Student: How does a binder cover a surface where acidic side chains sit right beside aromatic and aliphatic ones? The target is the [ribosomal protein bS18]-alanine N-acetyltransferase of Fusobacterium.

Its sequence is: MGIVYDIDVKILEELEKKCFPNSAYTINQLEEIISDKEKYQILAVSDKNIIKGYIILFDNSESLEIMKIGTLVEYRRQGIGKILIDEISKMKRNIFLEVRESNSAREFYKSCGFEEVGKRKNYYPDTKEAAIIMVKNF

The starting design, a 92-residue minibinder, is: MLEFLKEIAYDKKGRRLSEEKVEEAKRYVDEIVEKLKKKHAGDIVAVWMLLHARRVFSEYLNLRRDVPEDGPVSEEDREEARNAFEVLVEYA

Folding the sequences together gives this model.
């Protein structure tokens, strides 16, 4: 099991659709992300040529942001998300993310060393729920 | 500069903006965010909020440039733009 740093845009599109069926990036958005190496990095966990999970990072020059982190349902509860977060933590830069207030992933992020640092009321248009802002320092 | 951005963020129709207006709005957002980033230096949450707001608003400006003349931007995208604008106001 290892980390790969480039994935084909069609593979990434399939991962997005499987992990985020209601909020997947479009193929055009993914092409822009893959082409912009200055601002975006994509990492995936590969095992025997099978992609089990992935992360899309954005670099705003001051910190990193997790735009997407996904694990295919058949590989969940195998620590794939933690492997991805541990890998990006080696960059030793503050890592931010936003998550829906109702999203149970908040506990996963806390277990990875993230702290809740802010709340944006009425942020998500579909549910009007808040966004919770989390950071892992260093 | 905030009034100019406010008019764009609160435009109920979300119709196409000219390239000139988009470029002017982007310059204003960049200028405001850089000033506020310095004002709030050392507050990593505030800095992230400001940079995040710049990205969101800039993406909205691209949408407003690229829509067909009367093909409106969604309410969801307009709400995100308003939220980004309000971050700039909050930290002003």

Tutor: It has to bury nonpolar surface while giving the covered charges a partner. Every structure and outcome here is predicted from modelled complexes, not measured. Initially, the binder's third helix lays W48, L51, H52 and R55 across the target's strands, which carry E65, F96 and E98, and an adjoining loop bearing E62. Each round is compared with the parent, the best design so far.

Student: Does L51N+H52R+D77Q favour or disfavour binding?

Tutor: It is predicted to disfavour binding, so the parent stays. N51 still touches target N60 but trades packing against target E62 for a hydrogen bond. Binder H52 hydrogen-bonds to target E98, whereas R52 forms salt bridges with target E65 and E98 and a hydrogen bond to Y123. Position 77 has no lasting contact either way. With three swaps together, none can be singled out.

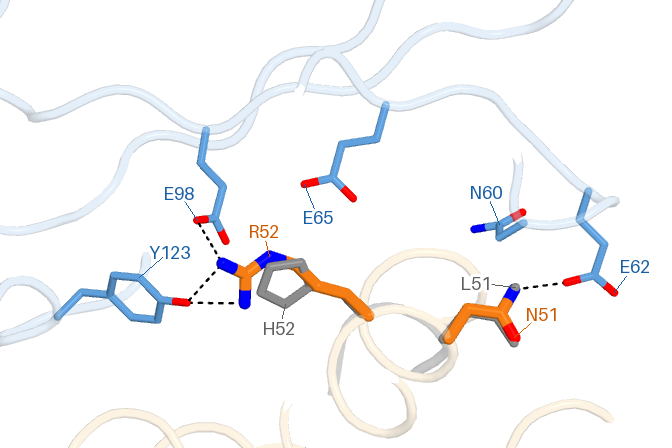
H52R and L51N near target N60, E62, E65, E98 and Y123, with old side chains gray, new ones orange and target residues blue. Each close-up shows one of several predicted models, with close polar atoms joined by dashes; the description keeps to bonds found in a majority of the models.

Student: Would the K37R+H52I variant bind less well than the parent?

Tutor: Yes, far less well in the model. R37 keeps the salt bridge to target E62. I52 lies against target F96 and E98 but cannot hydrogen-bond as histidine does, which may leave that acid poorly satisfied. The binder also shifts, and its W48 loses target E65.

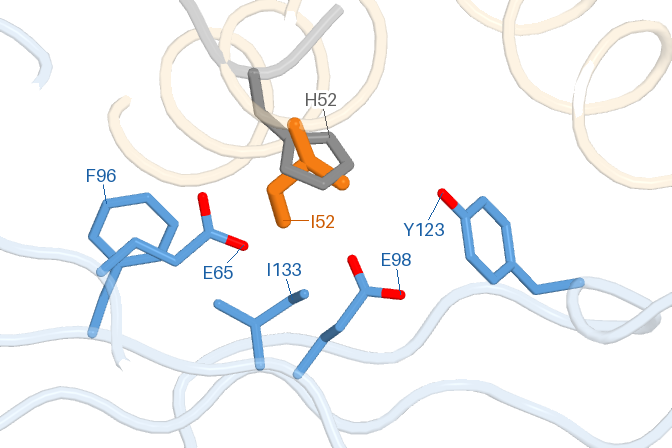
H52I among target E65, F96, E98, Y123 and I133.

Student: Rate L51P+E59K+E76P as positive, negative or null for affinity.

Tutor: Strongly negative, by prediction. In the parent, L51 touches target N60 and E62, E76 touches target P125, and E59 has no stable partner. The variant cannot be placed reliably, so its contacts are unknown. Proline lacks the backbone hydrogen that helices rely on, and putting one in each of two interface helices plausibly distorts them.

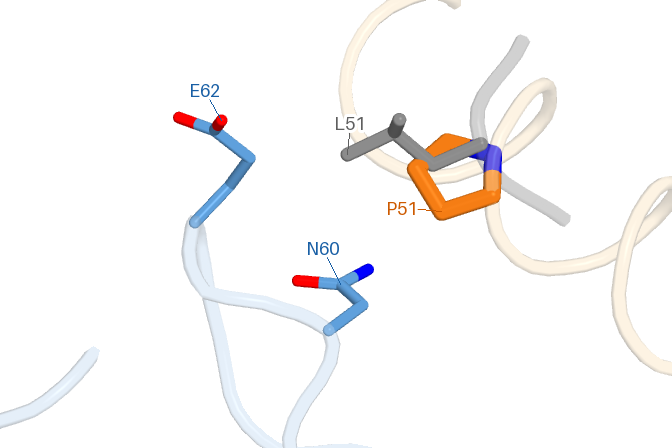
L51P beside target N60 and E62.

Student: How would binding shift if the binder took on L51V+E79F?

Tutor: It is expected to weaken. The shorter V51 reaches target N60 but no longer E62. On the fourth helix, F79 gives up a salt bridge to target K128 and rests against target N122, Y123 and P125. Either swap could carry the cost.

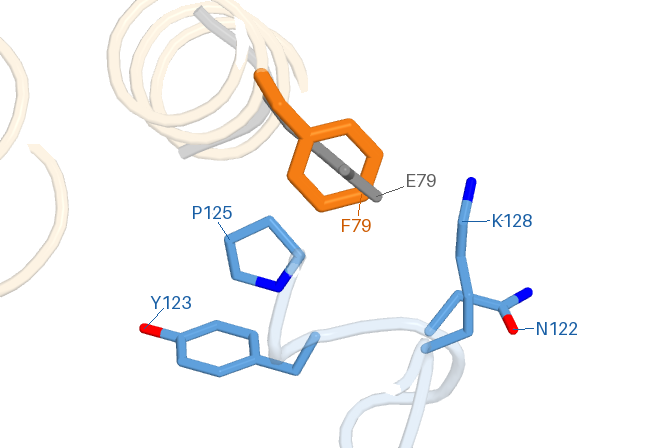
E79F with target N122, Y123, P125 and K128.

Student: Is K37I+M49D favourable for binding?

Tutor: The prediction is unfavourable. I37, on the second helix, loses lysine's salt bridge to target E62. D49 gains one with target R120 but gives up methionine's packing against that arginine and target I133. A new charge pair may not repay lost nonpolar contact, though the two swaps aren't separated here.

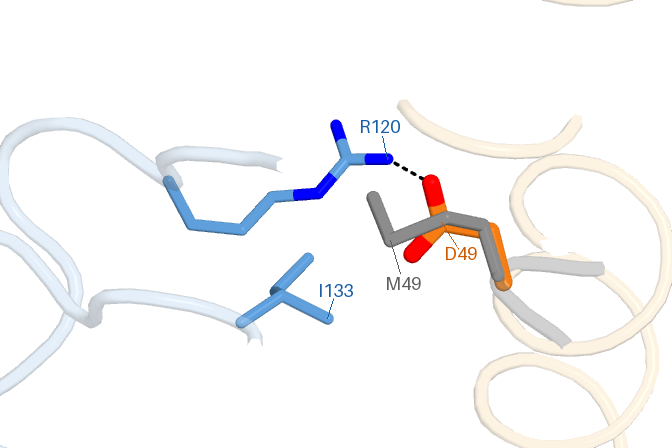
M49D beside target R120 and I133.

Student: Would L51D alone bind less well than the parent?

Tutor: Yes, as modelled. Leucine's packing gives way to a carboxylate close to target E62, and binder V47 loses touch with that glutamate too. Repulsion is a likely contributor. Since every variant replacing L51 has fared worse, leucine's shape probably matters as well.

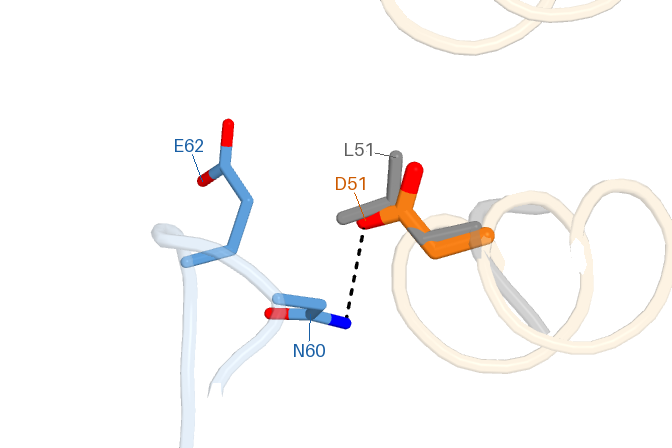
L51D beside target N60 and E62.

Student: How do you rate K37Y+W48I+M49Y for affinity?

Tutor: Negative, by a large computed margin. Y37 hydrogen-bonds to target E62 in place of the salt bridge, and Y49 adds hydrogen bonds to the target backbone at K119 and R120. I48 keeps target F96 and I133 but loses E65 and E98, and the whole binder moves. Losing the ring at 48 may contribute, but that swap isn't isolated.

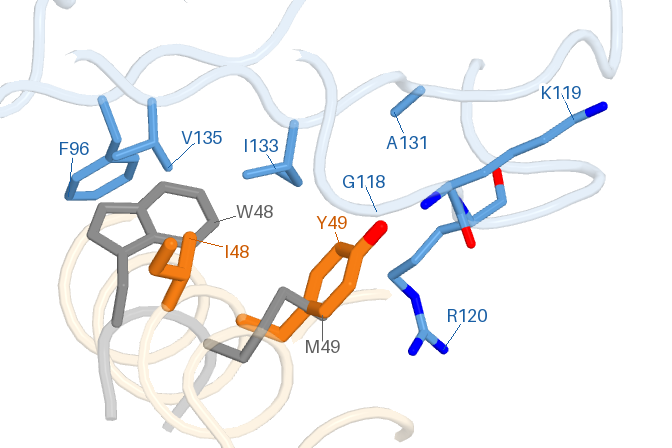
W48I and M49Y with target F96, K119, R120, I133 and their neighbours.

Student: What happens to binding with N83Q?

Tutor: It is predicted not to shift, so the swap is dropped. N83, on the fourth helix, only grazes the target. The longer glutamine hydrogen-bonds to the backbone of target N122 and leans on Y123, while binder E79 loses its salt bridge to target K128. Gain and loss may cancel.

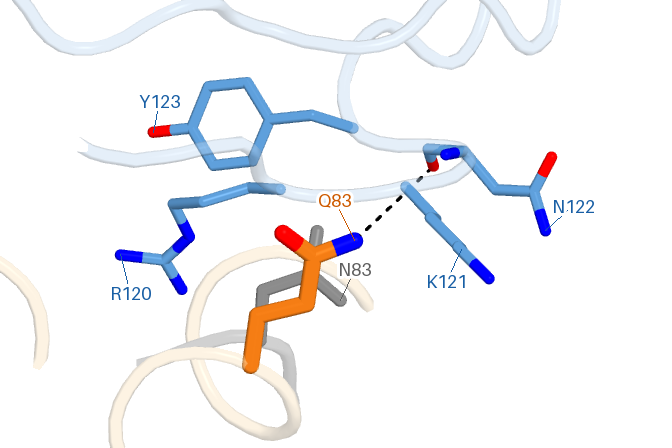
N83Q near target R120, K121, N122 and Y123.

Student: Comment on whether W48Y favours or disfavours binding.

Tutor: It does neither in the model, and the parent stands. Tyrosine covers the same target residues as tryptophan, E65, F96, E98 and I133, and adds hydrogen bonds to both glutamates. Another aromatic ring seems to serve, and the new bonds may only replace those the acids make with water.

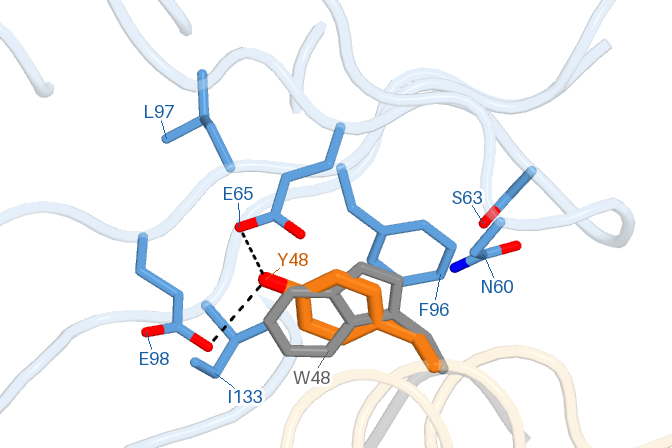
W48Y among target E65, F96, E98, I133 and their neighbours.

Student: Would the E76W variant bind less well?

Tutor: No, it is predicted to bind better, and it becomes the parent. E76, on the fourth helix, touches target P125, while tryptophan spans both P125 and D126. Binder E79 also settles against that proline, and binder N83 hydrogen-bonds to the backbone of target Y123. A broad neutral ring probably suits this loop better than an acid near its aspartate.

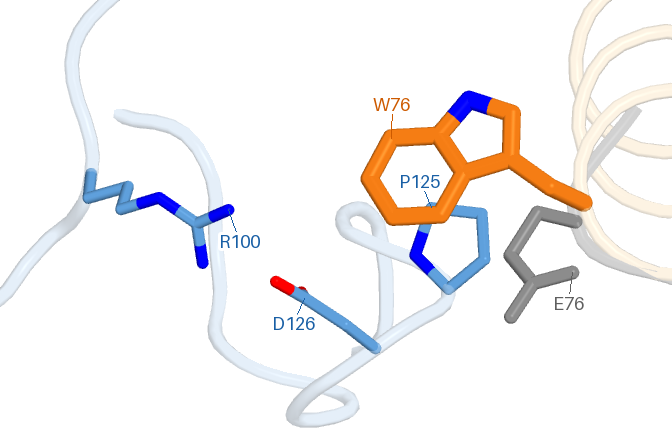
E76W with target R100, P125 and D126.

Student: Is K37Q positive, negative or null?

Tutor: Null for predicted affinity, so K37 stays. Glutamine only brushes target E62, where lysine makes a salt bridge. That suggests the bridge is worth little, as is common for charge pairs that water can reach.

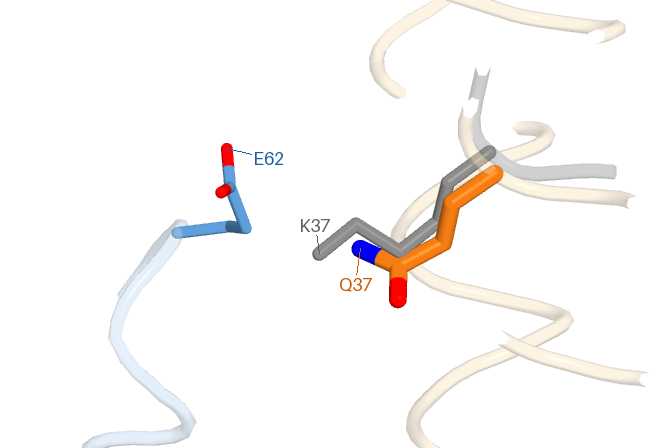
K37Q beside target E62.

Student: How would binding respond to V87Y?

Tutor: It is expected to weaken. V87, on the fourth helix, hardly reaches target R120, whereas tyrosine hydrogen-bonds to it and lies against both it and target Y123. These added contacts don't explain the loss.

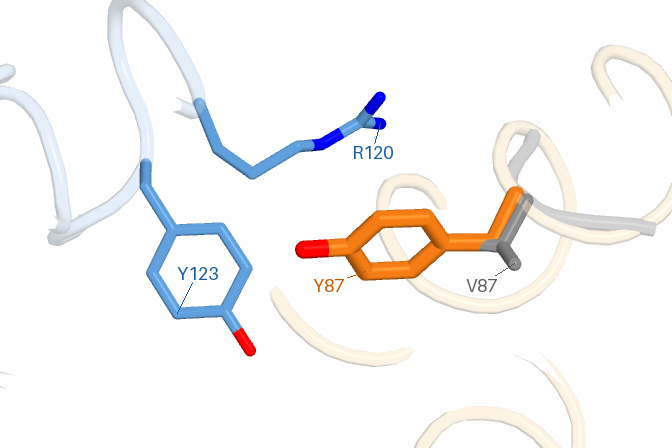
V87Y beside target R120 and Y123.

Student: Does R55E help or hinder binding?

Tutor: It hinders modelled binding. R55 lays its long chain over target F58 and M67 and pairs its charge with target E65. Glutamate keeps only the F58 contact, and binder H52 loses its hydrogen bond to target E98. This spot appears to want both reach and positive charge.

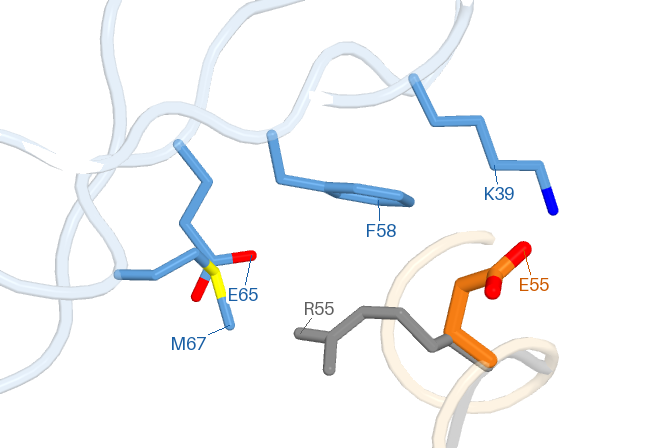
R55E with target K39, F58, E65 and M67.

Student: Would I44E+W48F+H52R bind less well than the parent?

Tutor: No, the prediction is better binding, and all three swaps carry forward. E44 touches target F96 as isoleucine does. F48 loses the hydrogen bond that tryptophan makes to target E65 in this parent, but keeps the packing and adds target L97. R52 replaces a hydrogen bond to target E98 with salt bridges to both E65 and E98. Elsewhere, binder E59 and L63 pick up target Y25 and Q29, and binder W76 trades target D126 for S23.

The double salt bridge is an attractive explanation, but it isn't isolated. H52R also appears in the first round, where its companion swaps may mask a benefit.

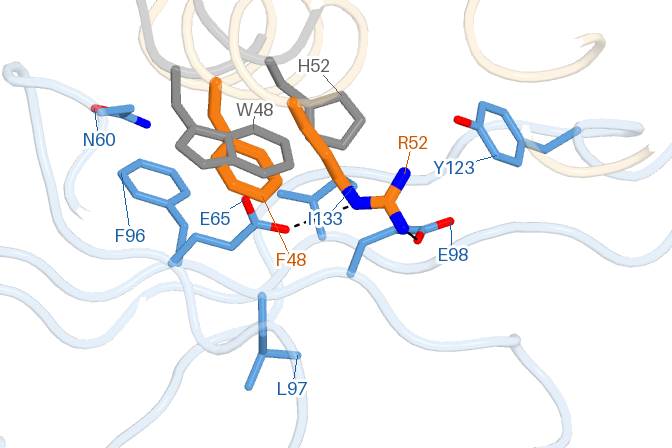
W48F and H52R among target E65, F96, L97, E98, I133 and their neighbours.

Student: Rate R52D+R55M for affinity.

Tutor: Negative, by prediction. D52 finds a salt bridge with target R120, but puts an acid beside target E65 and E98. M55 preserves the packing against target F58 and M67 without the bridge to E65. The target's acidic pair thus loses both arginine partners, which is the likely cost.

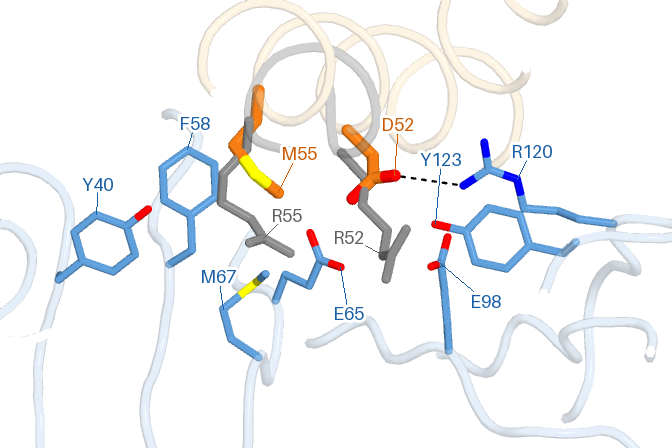
R52D and R55M with target F58, E65, M67, E98, R120 and their neighbours.

Student: How would binding shift with R55Y+N83V?

Tutor: It weakens in the model. Y55 still covers target F58 and M67 and hydrogen-bonds to target Y40, but the salt bridge to E65 is gone. V83 keeps target Y123 and loses Y124. Valine may share the blame, yet every replacement of R55 removes that bridge and comes in a poorer variant, suggesting that packing alone is insufficient.

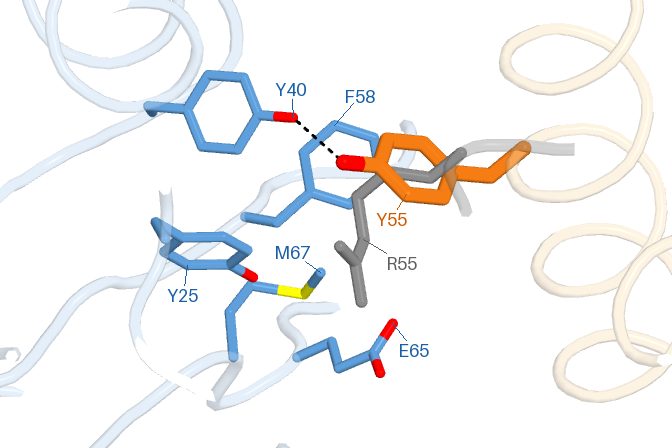
R55Y with target Y25, Y40, F58, E65 and M67.

Student: Does D77F+E79Q favour or disfavour binding?

Tutor: It is predicted to favour binding, and both swaps are kept. D77 has no lasting contact, whereas F77 rests against target Y25. In the parent, E79 pairs with target R100 but also sits near the like charge of target D126. Neutral Q79 gives up both and lies against target P125. The aromatic contact, relief of repulsion, or both could account for the gain.

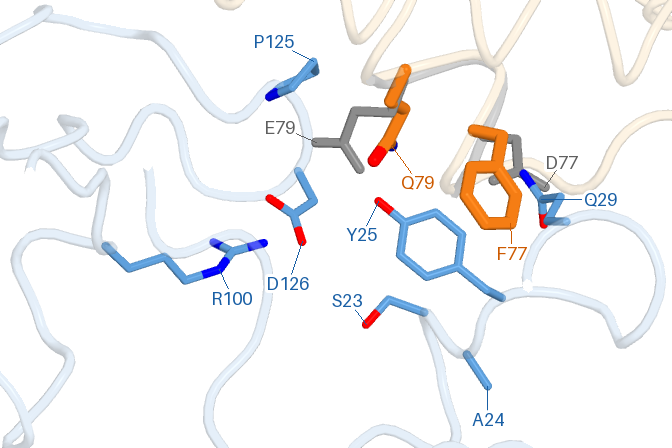
D77F and E79Q with target Y25, R100, P125, D126 and their neighbours.

Student: Which design comes out best overall?

Tutor: The one carrying I44E+W48F+H52R+E76W+D77F+E79Q. It is predicted to bind far better than the start, and its interface is modelled with confidence.

Its sequence is: MLEFLKEIAYDKKGRRLSEEKVEEAKRYVDEIVEKLKKKHAGDEVAVFMLLRARRVFSEYLNLRRDVPEDGPVSEWFRQEARNAFEVLVEYA

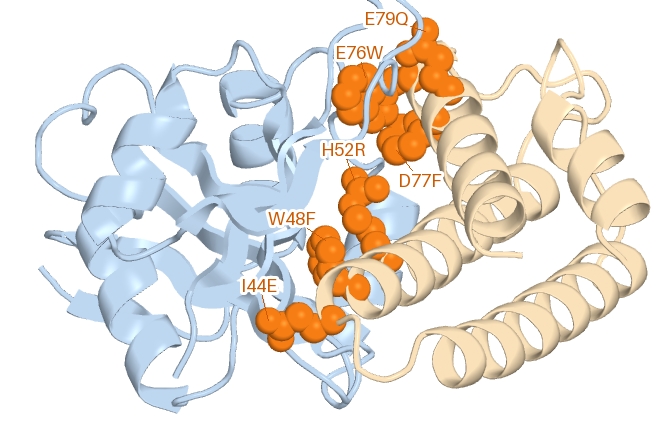
The final complex, with the target pale blue, the binder pale orange and side chains that differ from the start as orange spheres.

Student: So what does this target want from a binder?

Tutor: On the third helix, the predictions favour arginines at 52 and 55, facing the target's acidic E65 and E98. Beside them, they favour an aromatic ring at 48 over target F96 and I133, and leucine at 51 against target N60 and E62. Methionine at 49 covers target R120 and I133, though it is only ever replaced alongside other swaps.

On the fourth helix, they favour trading acids for neutral side chains against the target's loops: tryptophan at 76 and, as a pair, phenylalanine at 77 with glutamine at 79. Positions 37 and 83 each tolerate glutamine.

They argue against acids at 51, 52 or 55, prolines in the interface helices, and tyrosine at 87. Extra hydrogen bonds alone are a poor guide to predicted affinity here. The favoured designs keep the nonpolar patch covered while pairing the neighbouring acids with positive charge.